Researcher: The target is the growth inhibitor PemK from Arcobacteraceae: MNILQYNIYTFNSENSEEMIYAVVLSPNEMNEVLKTVIVAPLCNQCDITPTTFLIDDITRVRLDQITTIEKINVDNYIAKINDSQIQKIKNTLDEMLIK

The starting nanobody, numbered sequentially along its chain, is: QVQLQESGGGLVQPGGSLRLSCAASGSISSRTVRGWYRQAPGKQRELVAAIASDDRTQYADSVKGRFTISRDNAKNTVYLQMNSLKPEDTAVYYCTADEFSRMTRYWGQGTQVTVSS

This is the structural model for those sequences.
């Protein structure tokens, strides 16, 4: 499966009863070559903070919970996020990690 | 609660065709991803095909070019057209609905597909 930056996928977890929903943050050059991808998990019930914010009406991305998942665990494509939310993710990562 | 019911499974000879249907009842949002998984005896369950709410499709490599997923939103039904069936396609086929707004996957009860002479 082609795993693309800023798309949302489900991933299998070691707890096989629950799927991980996550947006891919790693660039496609890494996604093509490495065994892993870097993701931010999604949630519906977590608090809004400067690093956790809405990407649609109810779904939030947790940028403070960035993690690495093996590509073999990818399950399915769900959706892609829009350009304005991509820009907000980029700006937030800049503030958290670069500046 | 969402309930899913598969139909259309059965016994077919190699090279034959089947069309599976999966009707959904209950509240299903427009952002639901619909799919088909299969599990053969002694094997792990695997994705066969899925269709996202934006109509992007995904297929297992083993079925590309032979299987086609489609949906009819007016009937809340997804279909899996399976052509050029092989003995390796023998499995229980489960339909799914990933209700993204609740981060929950619903499963049907499964329908048996057997490809044998």
């Amino acid at each position: 499966m082609n795993i693309l930056q800023y798309n949302i996928y489900t991933f299998n977890s070691e707890n096989s009863e629950e799927m991980i929903y996550a947006v891919v943050l790693s660039p496609n050059e890494m996604n093509e070559v490495l065994k892993t991808v870097i993701v931010a998990p999604l949630c519906n019930q977590c608090d809004i903070t400067p690093t956790t914010f809405l990407i649609d009406d109810i779904t939030r991305v947790r940028l403070d919970q960035i993690t690495t998942i093996e590509k073999i665990n990818v399950d399915n494509y769900i959706a892609k996020i829009n350009d304005s939310q991509i820009q907000k993710i980029k700006n937030t990562l800049d503030e958290m990690l670069i500046k | 609660q969402v309930q899913l019911q598969e139909s259309g499974g059965g016994l077919v000879q190699p090279g034959g065709s089947l069309r599976l249907s999966c009707a959904a009842s209950g509240s299903i949002s427009s952002r639901t991803v619909r799919g088909w998984y299969r599990q053969a005896p002694g094997k792990q369950r695997e994705l066969v095909a899925a269709i996202a709410s934006d109509d992007r499709t995904q297929y297992a490599d083993s079925v590309k070019g032979r299987f086609t997923i489609s949906r009819d939103n007016a009937k809340n039904t997804v279909y899996l057209q399976m052509n050029s069936l092989k003995p390796e396609d023998t499995a229980v086929y489960y339909c799914t609905a990933d209700e993204f707004s609740r981060m929950t996957r619903y499963w049907g009860q499964g329908t048996q597909v057997t490809v044998s002479s």

Modeller: All structures here are computed, so every effect on binding is a prediction rather than a measurement.

Researcher: The first round changes binder Phe100 to Tyr. This CDR3 ring rests against target Ile8, Tyr21, Leu42, Thr59 and Ile78. What happens?

Modeller: Predicted binding is essentially unchanged, so the starting design remains the running best. Tyrosine hydrogen-bonds to target Asp56 and reaches Ala79 but leaves Leu42 and Thr59, probably an even trade.

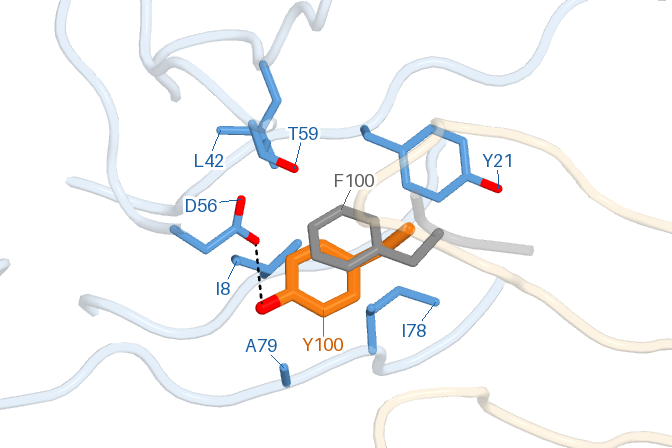
Phe100 to Tyr, with the old side chain gray, the new one orange, and target residues including Ile8, Asp56 and Ile78 blue. Only one of the repeated predictions is pictured each time, with dashes for its possible hydrogen bonds; the description keeps to bonds found in a majority of the models.

Researcher: What about Val33 to Ile, Asp54 to Ile and Thr104 to Ser? Val33 touches target Ile78, Asp54 hydrogen-bonds to target Tyr77, and Thr104 grazes target Tyr21.

Modeller: Predicted affinity falls sharply, and the binder has no reliable placement. Losing the Asp54 hydrogen bond may contribute, but the three effects cannot be separated.

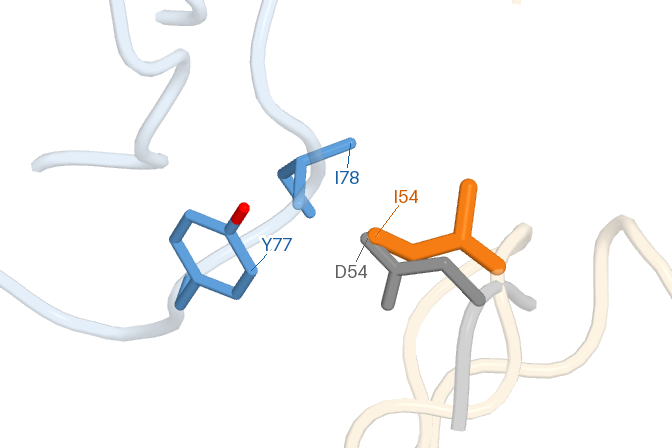
Asp54 to Ile, beside target Tyr77 and Ile78.

Researcher: Next come Arg56 to Lys, Phe100 to Leu and Met103 to Gln. Arg56 lies against target Tyr77, Phe100 covers its largely hydrophobic patch, and Met103 meets target Tyr21, Leu42, Cys43 and Asn44.

Modeller: The set is predicted to be harmless, but is not kept. Gln103 adds hydrogen bonds to target Asn44 and the Cys43 backbone. That may offset Leu100 reaching only target Ile8 and Ile78, and Lys56 sitting near the like-charged target Lys80.

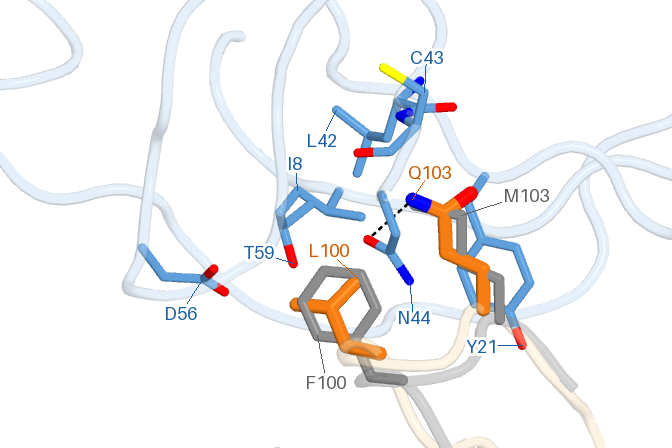
Phe100 to Leu and Met103 to Gln, with target Ile8, Tyr21, Leu42, Cys43 and Asn44.

Researcher: And Ala50 to Tyr, Asp54 to Tyr and Arg102 to Asn? Asp54 bonds to target Tyr77, while Ala50 and Arg102 only brush target Asn76 and Asn44, respectively.

Modeller: This variant is predicted to bind far more weakly, with no trustworthy arrangement of the complex. Two large rings might crowd CDR2, and the Asp54 carboxylate is again missing.

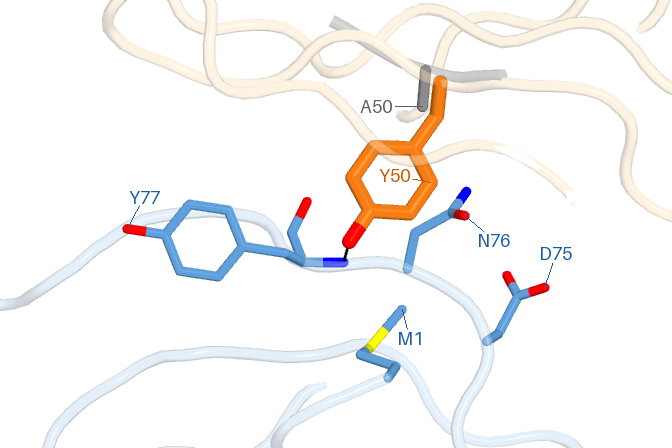
Ala50 to Tyr, near target Met1, Asp75, Asn76 and Tyr77.

Researcher: How does Ser101 to Arg fare? The serine has a backbone hydrogen bond with target Asn44.

Modeller: Predicted affinity holds level, and the running best stays. Arginine retains that bond, forms a salt bridge with target Asp57 and leans on Ile58. The cost of ordering a long, flexible side chain may cancel the gain.

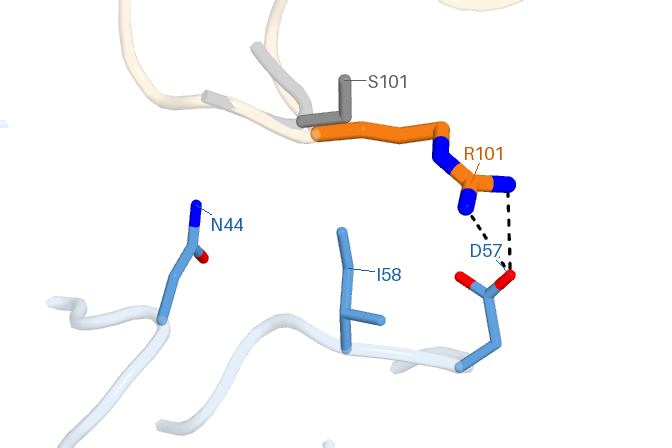
Ser101 to Arg, with target Asn44, Asp57 and Ile58.

Researcher: Take Arg56 to Met with Asp98 to Phe. Arg56 contacts target Tyr77, and Asp98 sits near another negative charge, target Asp75.

Modeller: Predicted binding is greatly reduced, and no dependable pose emerges. Any relief of charge repulsion seems outweighed, perhaps by the phenylalanine's bulk or the loss of arginine.

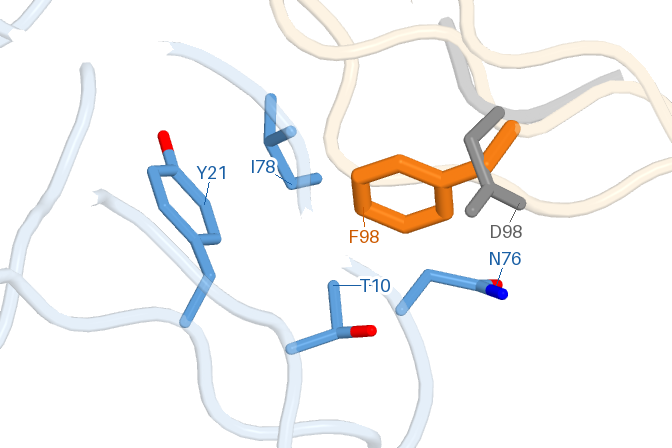
Asp98 to Phe, among target Thr10, Tyr21, Asn76 and Ile78.

Researcher: What does Asp54 to Val do alone? This CDR2 aspartate both presses against target Tyr77 and hydrogen-bonds to it.

Modeller: It is predicted to be harmful. Valine finds no lasting contact, and binder Gln58 loses its bond to the target Tyr77 backbone. The position probably needs a hydrogen-bonding group, which valine's side chain lacks.

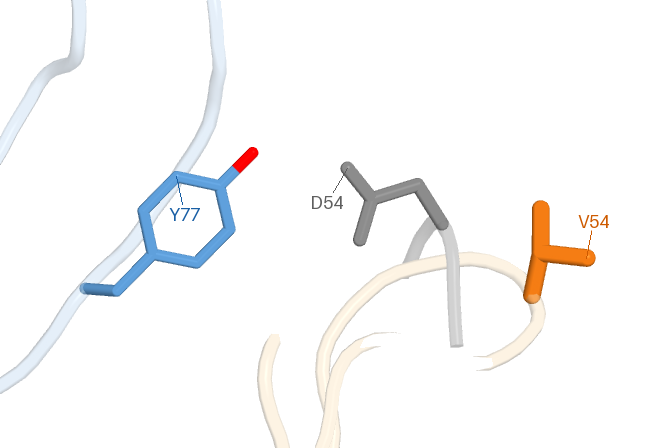
Asp54 to Val, beside target Tyr77.

Researcher: And Arg105 to Ser? This CDR3 arginine lies against target Met19 and forms a salt bridge with Asp75.

Modeller: Predicted affinity falls steeply, leaving the binder's position uncertain. Serine is short and uncharged, so the result suggests that arginine's reach and charge anchor the complex.

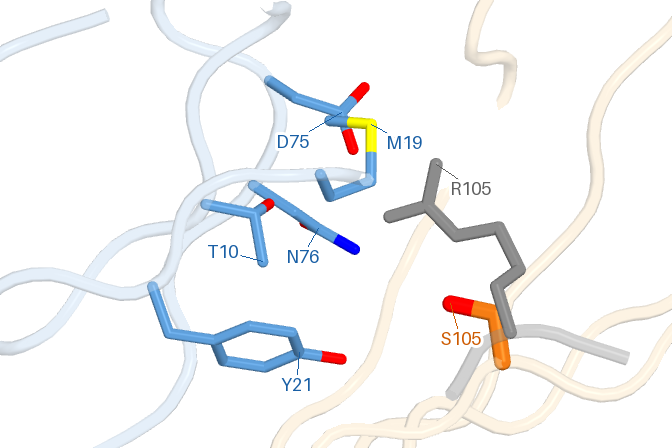
Arg105 to Ser, with target Thr10, Met19 and Asp75.

Researcher: What about Arg102 to His, where the arginine makes only glancing contact with target Asn44?

Modeller: Predicted binding is about unchanged, and the mutation is left behind. His102 makes a backbone hydrogen bond with target Asn44, while binder Gln58 loses its bond to target Tyr77. Neither side chain at 102 appears to contribute much.

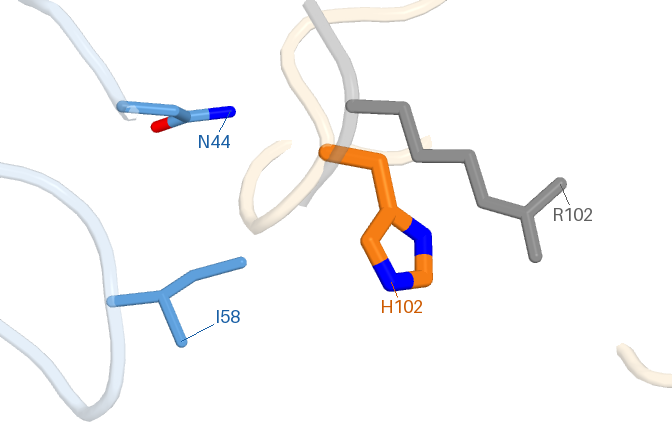
Arg102 to His, near target Asn44 and Ile58.

Researcher: This round combines Ala52 to Leu, Asp54 to Asn and Met103 to Tyr. Ala52 and Asp54 touch target Tyr77, and Met103 touches target Tyr21 and Leu42 through Asn44.

Modeller: Together they are predicted to be very harmful, with no convincing bound arrangement. The larger side chains may not fit, or asparagine may substitute poorly for aspartate.

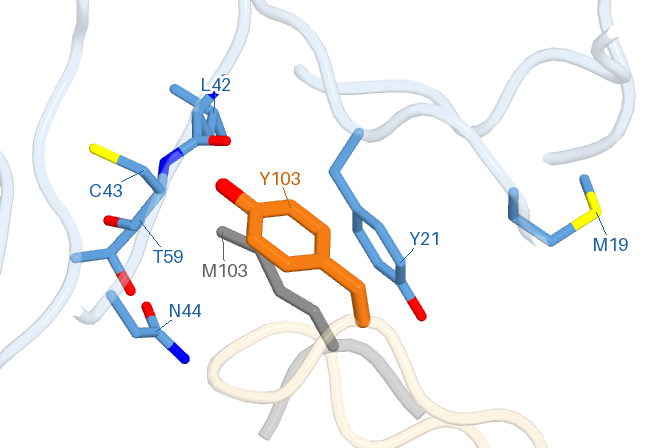
Met103 to Tyr, laid onto the earlier design's pose, with target Tyr21, Leu42, Cys43 and Asn44.

Researcher: And Met103 to Leu alone, facing those same target residues, Tyr21 and Leu42 through Asn44?

Modeller: Predicted affinity rises, making this the running best. Leucine keeps the same partners, binder Thr104 gains a backbone hydrogen bond with target Tyr21, and binder Asp98 now meets target Ile78 and is clear of Asp75. A branched, less flexible side chain may seat CDR3 better.

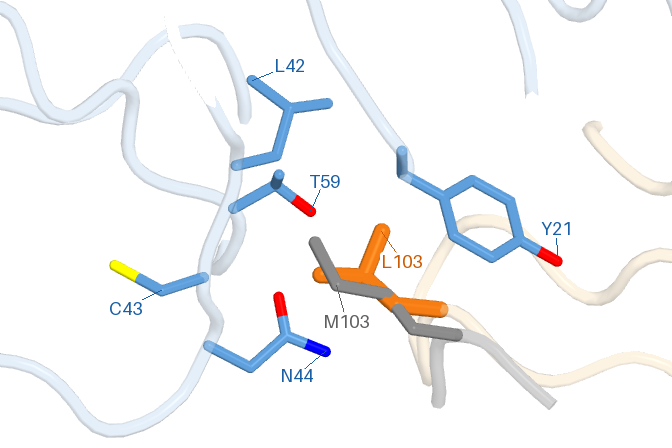
Met103 to Leu, with target Tyr21, Leu42, Cys43 and Asn44.

Researcher: On that design, what do Arg31 to Gln and Asp98 to Ser do? Arg31, in CDR1, forms a salt bridge with target Asp56, and Asp98 rests on target Ile78.

Modeller: The pair is predicted to bind more weakly. The salt bridge disappears and both new residues only skim the target. Hydrogen bonds gained elsewhere apparently fail to compensate, though neither mutation can be blamed alone.

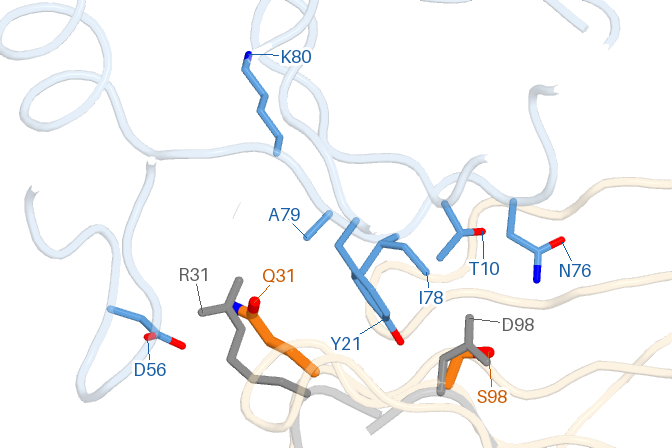
Asp98 to Ser and Arg31 to Gln, with target Tyr21, Asp56, Ile78 and Ala79.

Researcher: Consider Gln58 to Asn with Ser101 to Arg. Gln58 now touches target Met1 and Tyr77, while Ser101 contacts target Ile58 and has its backbone bond with Asn44.

Modeller: Predicted binding is improved, and both join Leu103 in the running best. Asn58 hydrogen-bonds to target Asn76, Arg101 pairs with target Asp57, and binder Asp98 gains a bond to target Tyr21. Arg101 alone was neutral earlier, so the gain may come from Asn58 or the combination.

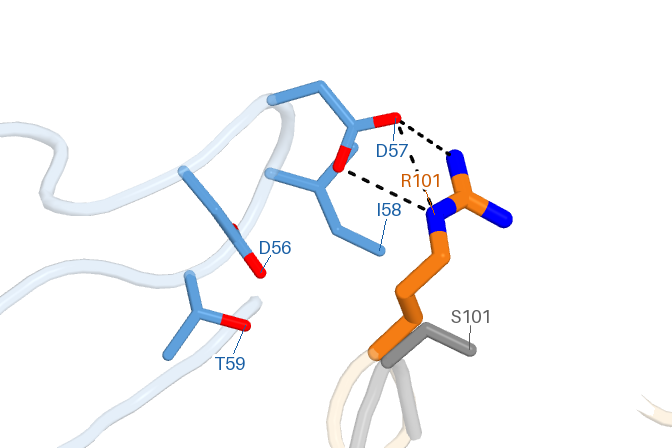
Ser101 to Arg, with target Asp56, Asp57, Ile58 and Thr59.

Researcher: Next are Thr32 to Ala, Phe100 to Leu and Thr104 to Val. Thr32 has no stable partner, Phe100 touches target Ile8, Leu42 and Thr59, and Thr104 grazes target Tyr21.

Modeller: Predicted affinity hardly moves, so none is kept. Leu100 touches target Ile8 and makes a backbone bond with Thr59. Losing the binder's Arg31 salt bridge and Asn58 hydrogen bond may balance any gains.

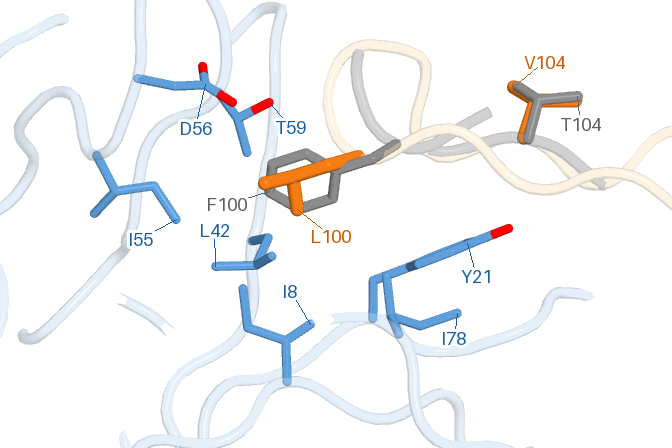
Phe100 to Leu and Thr104 to Val, with target Ile8, Tyr21, Leu42 and Thr59.

Researcher: Suppose Phe100 to Leu and Thr104 to Val, starting from those same contacts, come with Arg31 to Ile instead. Arg31 pairs with target Asp56.

Modeller: This design is predicted to bind more tightly and becomes the running best. Leu100 contacts target Ile8 and Ile78, and Val104 makes a backbone bond with target Tyr21. Binder Thr32 and Leu47 reach target Ile78 and Asn76, respectively. Comparison with the previous round points to Ile31 or to keeping Thr32, but Ile31 has no steady partner, so its contacts offer no explanation.

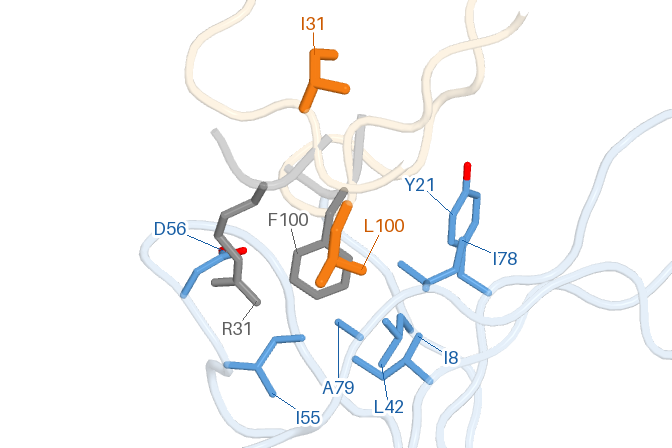
Phe100 to Leu and Arg31 to Ile, with target Ile8, Asp56 and Ile78.

Researcher: What about Thr32 to Ala, Val33 to Ala and Arg56 to Thr? The first two touch target Ile78, and Arg56 touches target Tyr77.

Modeller: They are predicted to be harmless, and the running best stands. Ala32 scarcely reaches target Ile78 and binder Leu100 loses it, but Ala33 and Thr56 keep their partners, suggesting that smaller side chains suffice there.

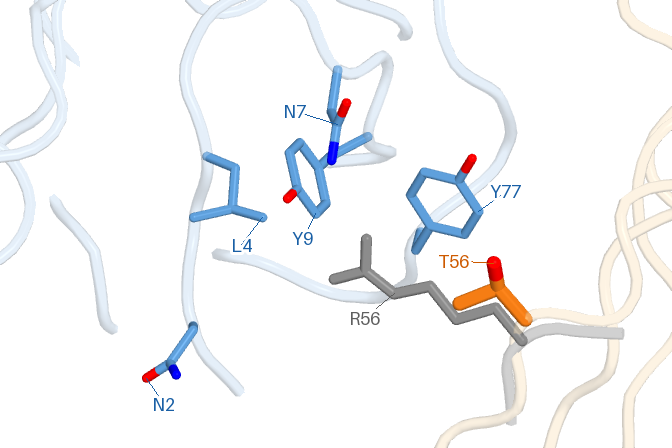
Arg56 to Thr, near target Asn2, Leu4, Tyr9 and Tyr77.

Researcher: And Asp98 to Pro? The aspartate hydrogen-bonds to target Tyr21 and nestles against both it and Ile78.

Modeller: Predicted affinity falls a long way. Proline retains only target Ile78, and binder Thr32, Leu47 and Asn58 also lose contacts. The missing hydrogen bond probably matters, and proline's rigid ring may distort CDR3.

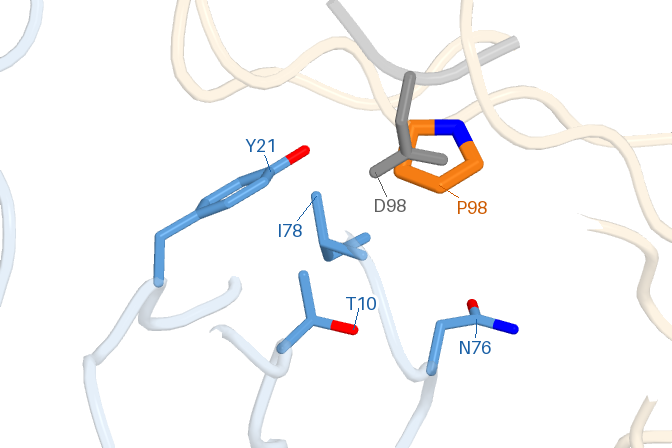
Asp98 to Pro, among target Thr10, Tyr21, Asn76 and Ile78.

Researcher: Which design is best overall?

Modeller: The one carrying Arg31 to Ile, Gln58 to Asn, Phe100 to Leu, Ser101 to Arg, Met103 to Leu and Thr104 to Val. It is predicted to bind far more tightly than the start, with a confidently modelled interface.

Its sequence is: QVQLQESGGGLVQPGGSLRLSCAASGSISSITVRGWYRQAPGKQRELVAAIASDDRTNYADSVKGRFTISRDNAKNTVYLQMNSLKPEDTAVYYCTADELRRLVRYWGQGTQVTVSS

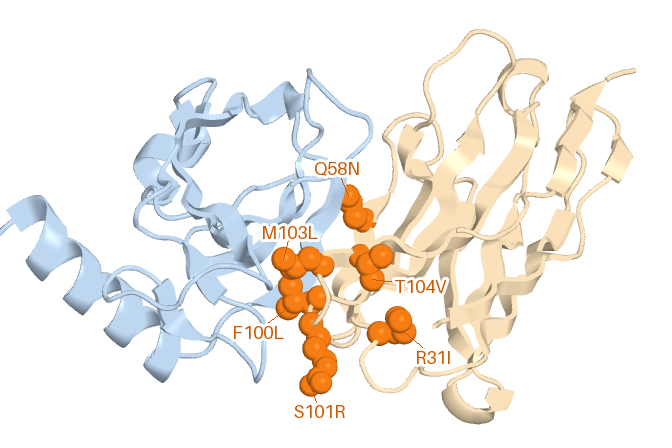
The whole final complex, with the target pale blue, the binder pale orange and side chains that differ from the start as orange spheres.

Researcher: What does this target want from a binder?

Modeller: The predictions favor a CDR3 that combines hydrophobic packing with positive charges. Binder Leu103 fits against target Tyr21 and Leu42 through Asn44, and binder Leu100 covers target Ile8 and Ile78. Arg105 pairs with target Asp75 and Arg101 with target Asp57, though the evidence is much stronger for Arg105.

They also favor short hydrogen-bonding side chains: Asp54 for target Tyr77, Asp98 for target Tyr21 and, less certainly, Asn58 for target Asn76. Binder positions 56 and 102 look more tolerant, and the Arg31 salt bridge appears dispensable.

They disfavor serine at 105, proline at 98 and valine at 54, and every variant replacing Asp54 or Asp98 has lower predicted affinity. Added bulk at 50, 52 or 103 is suspect too, although it appears only alongside other mutations.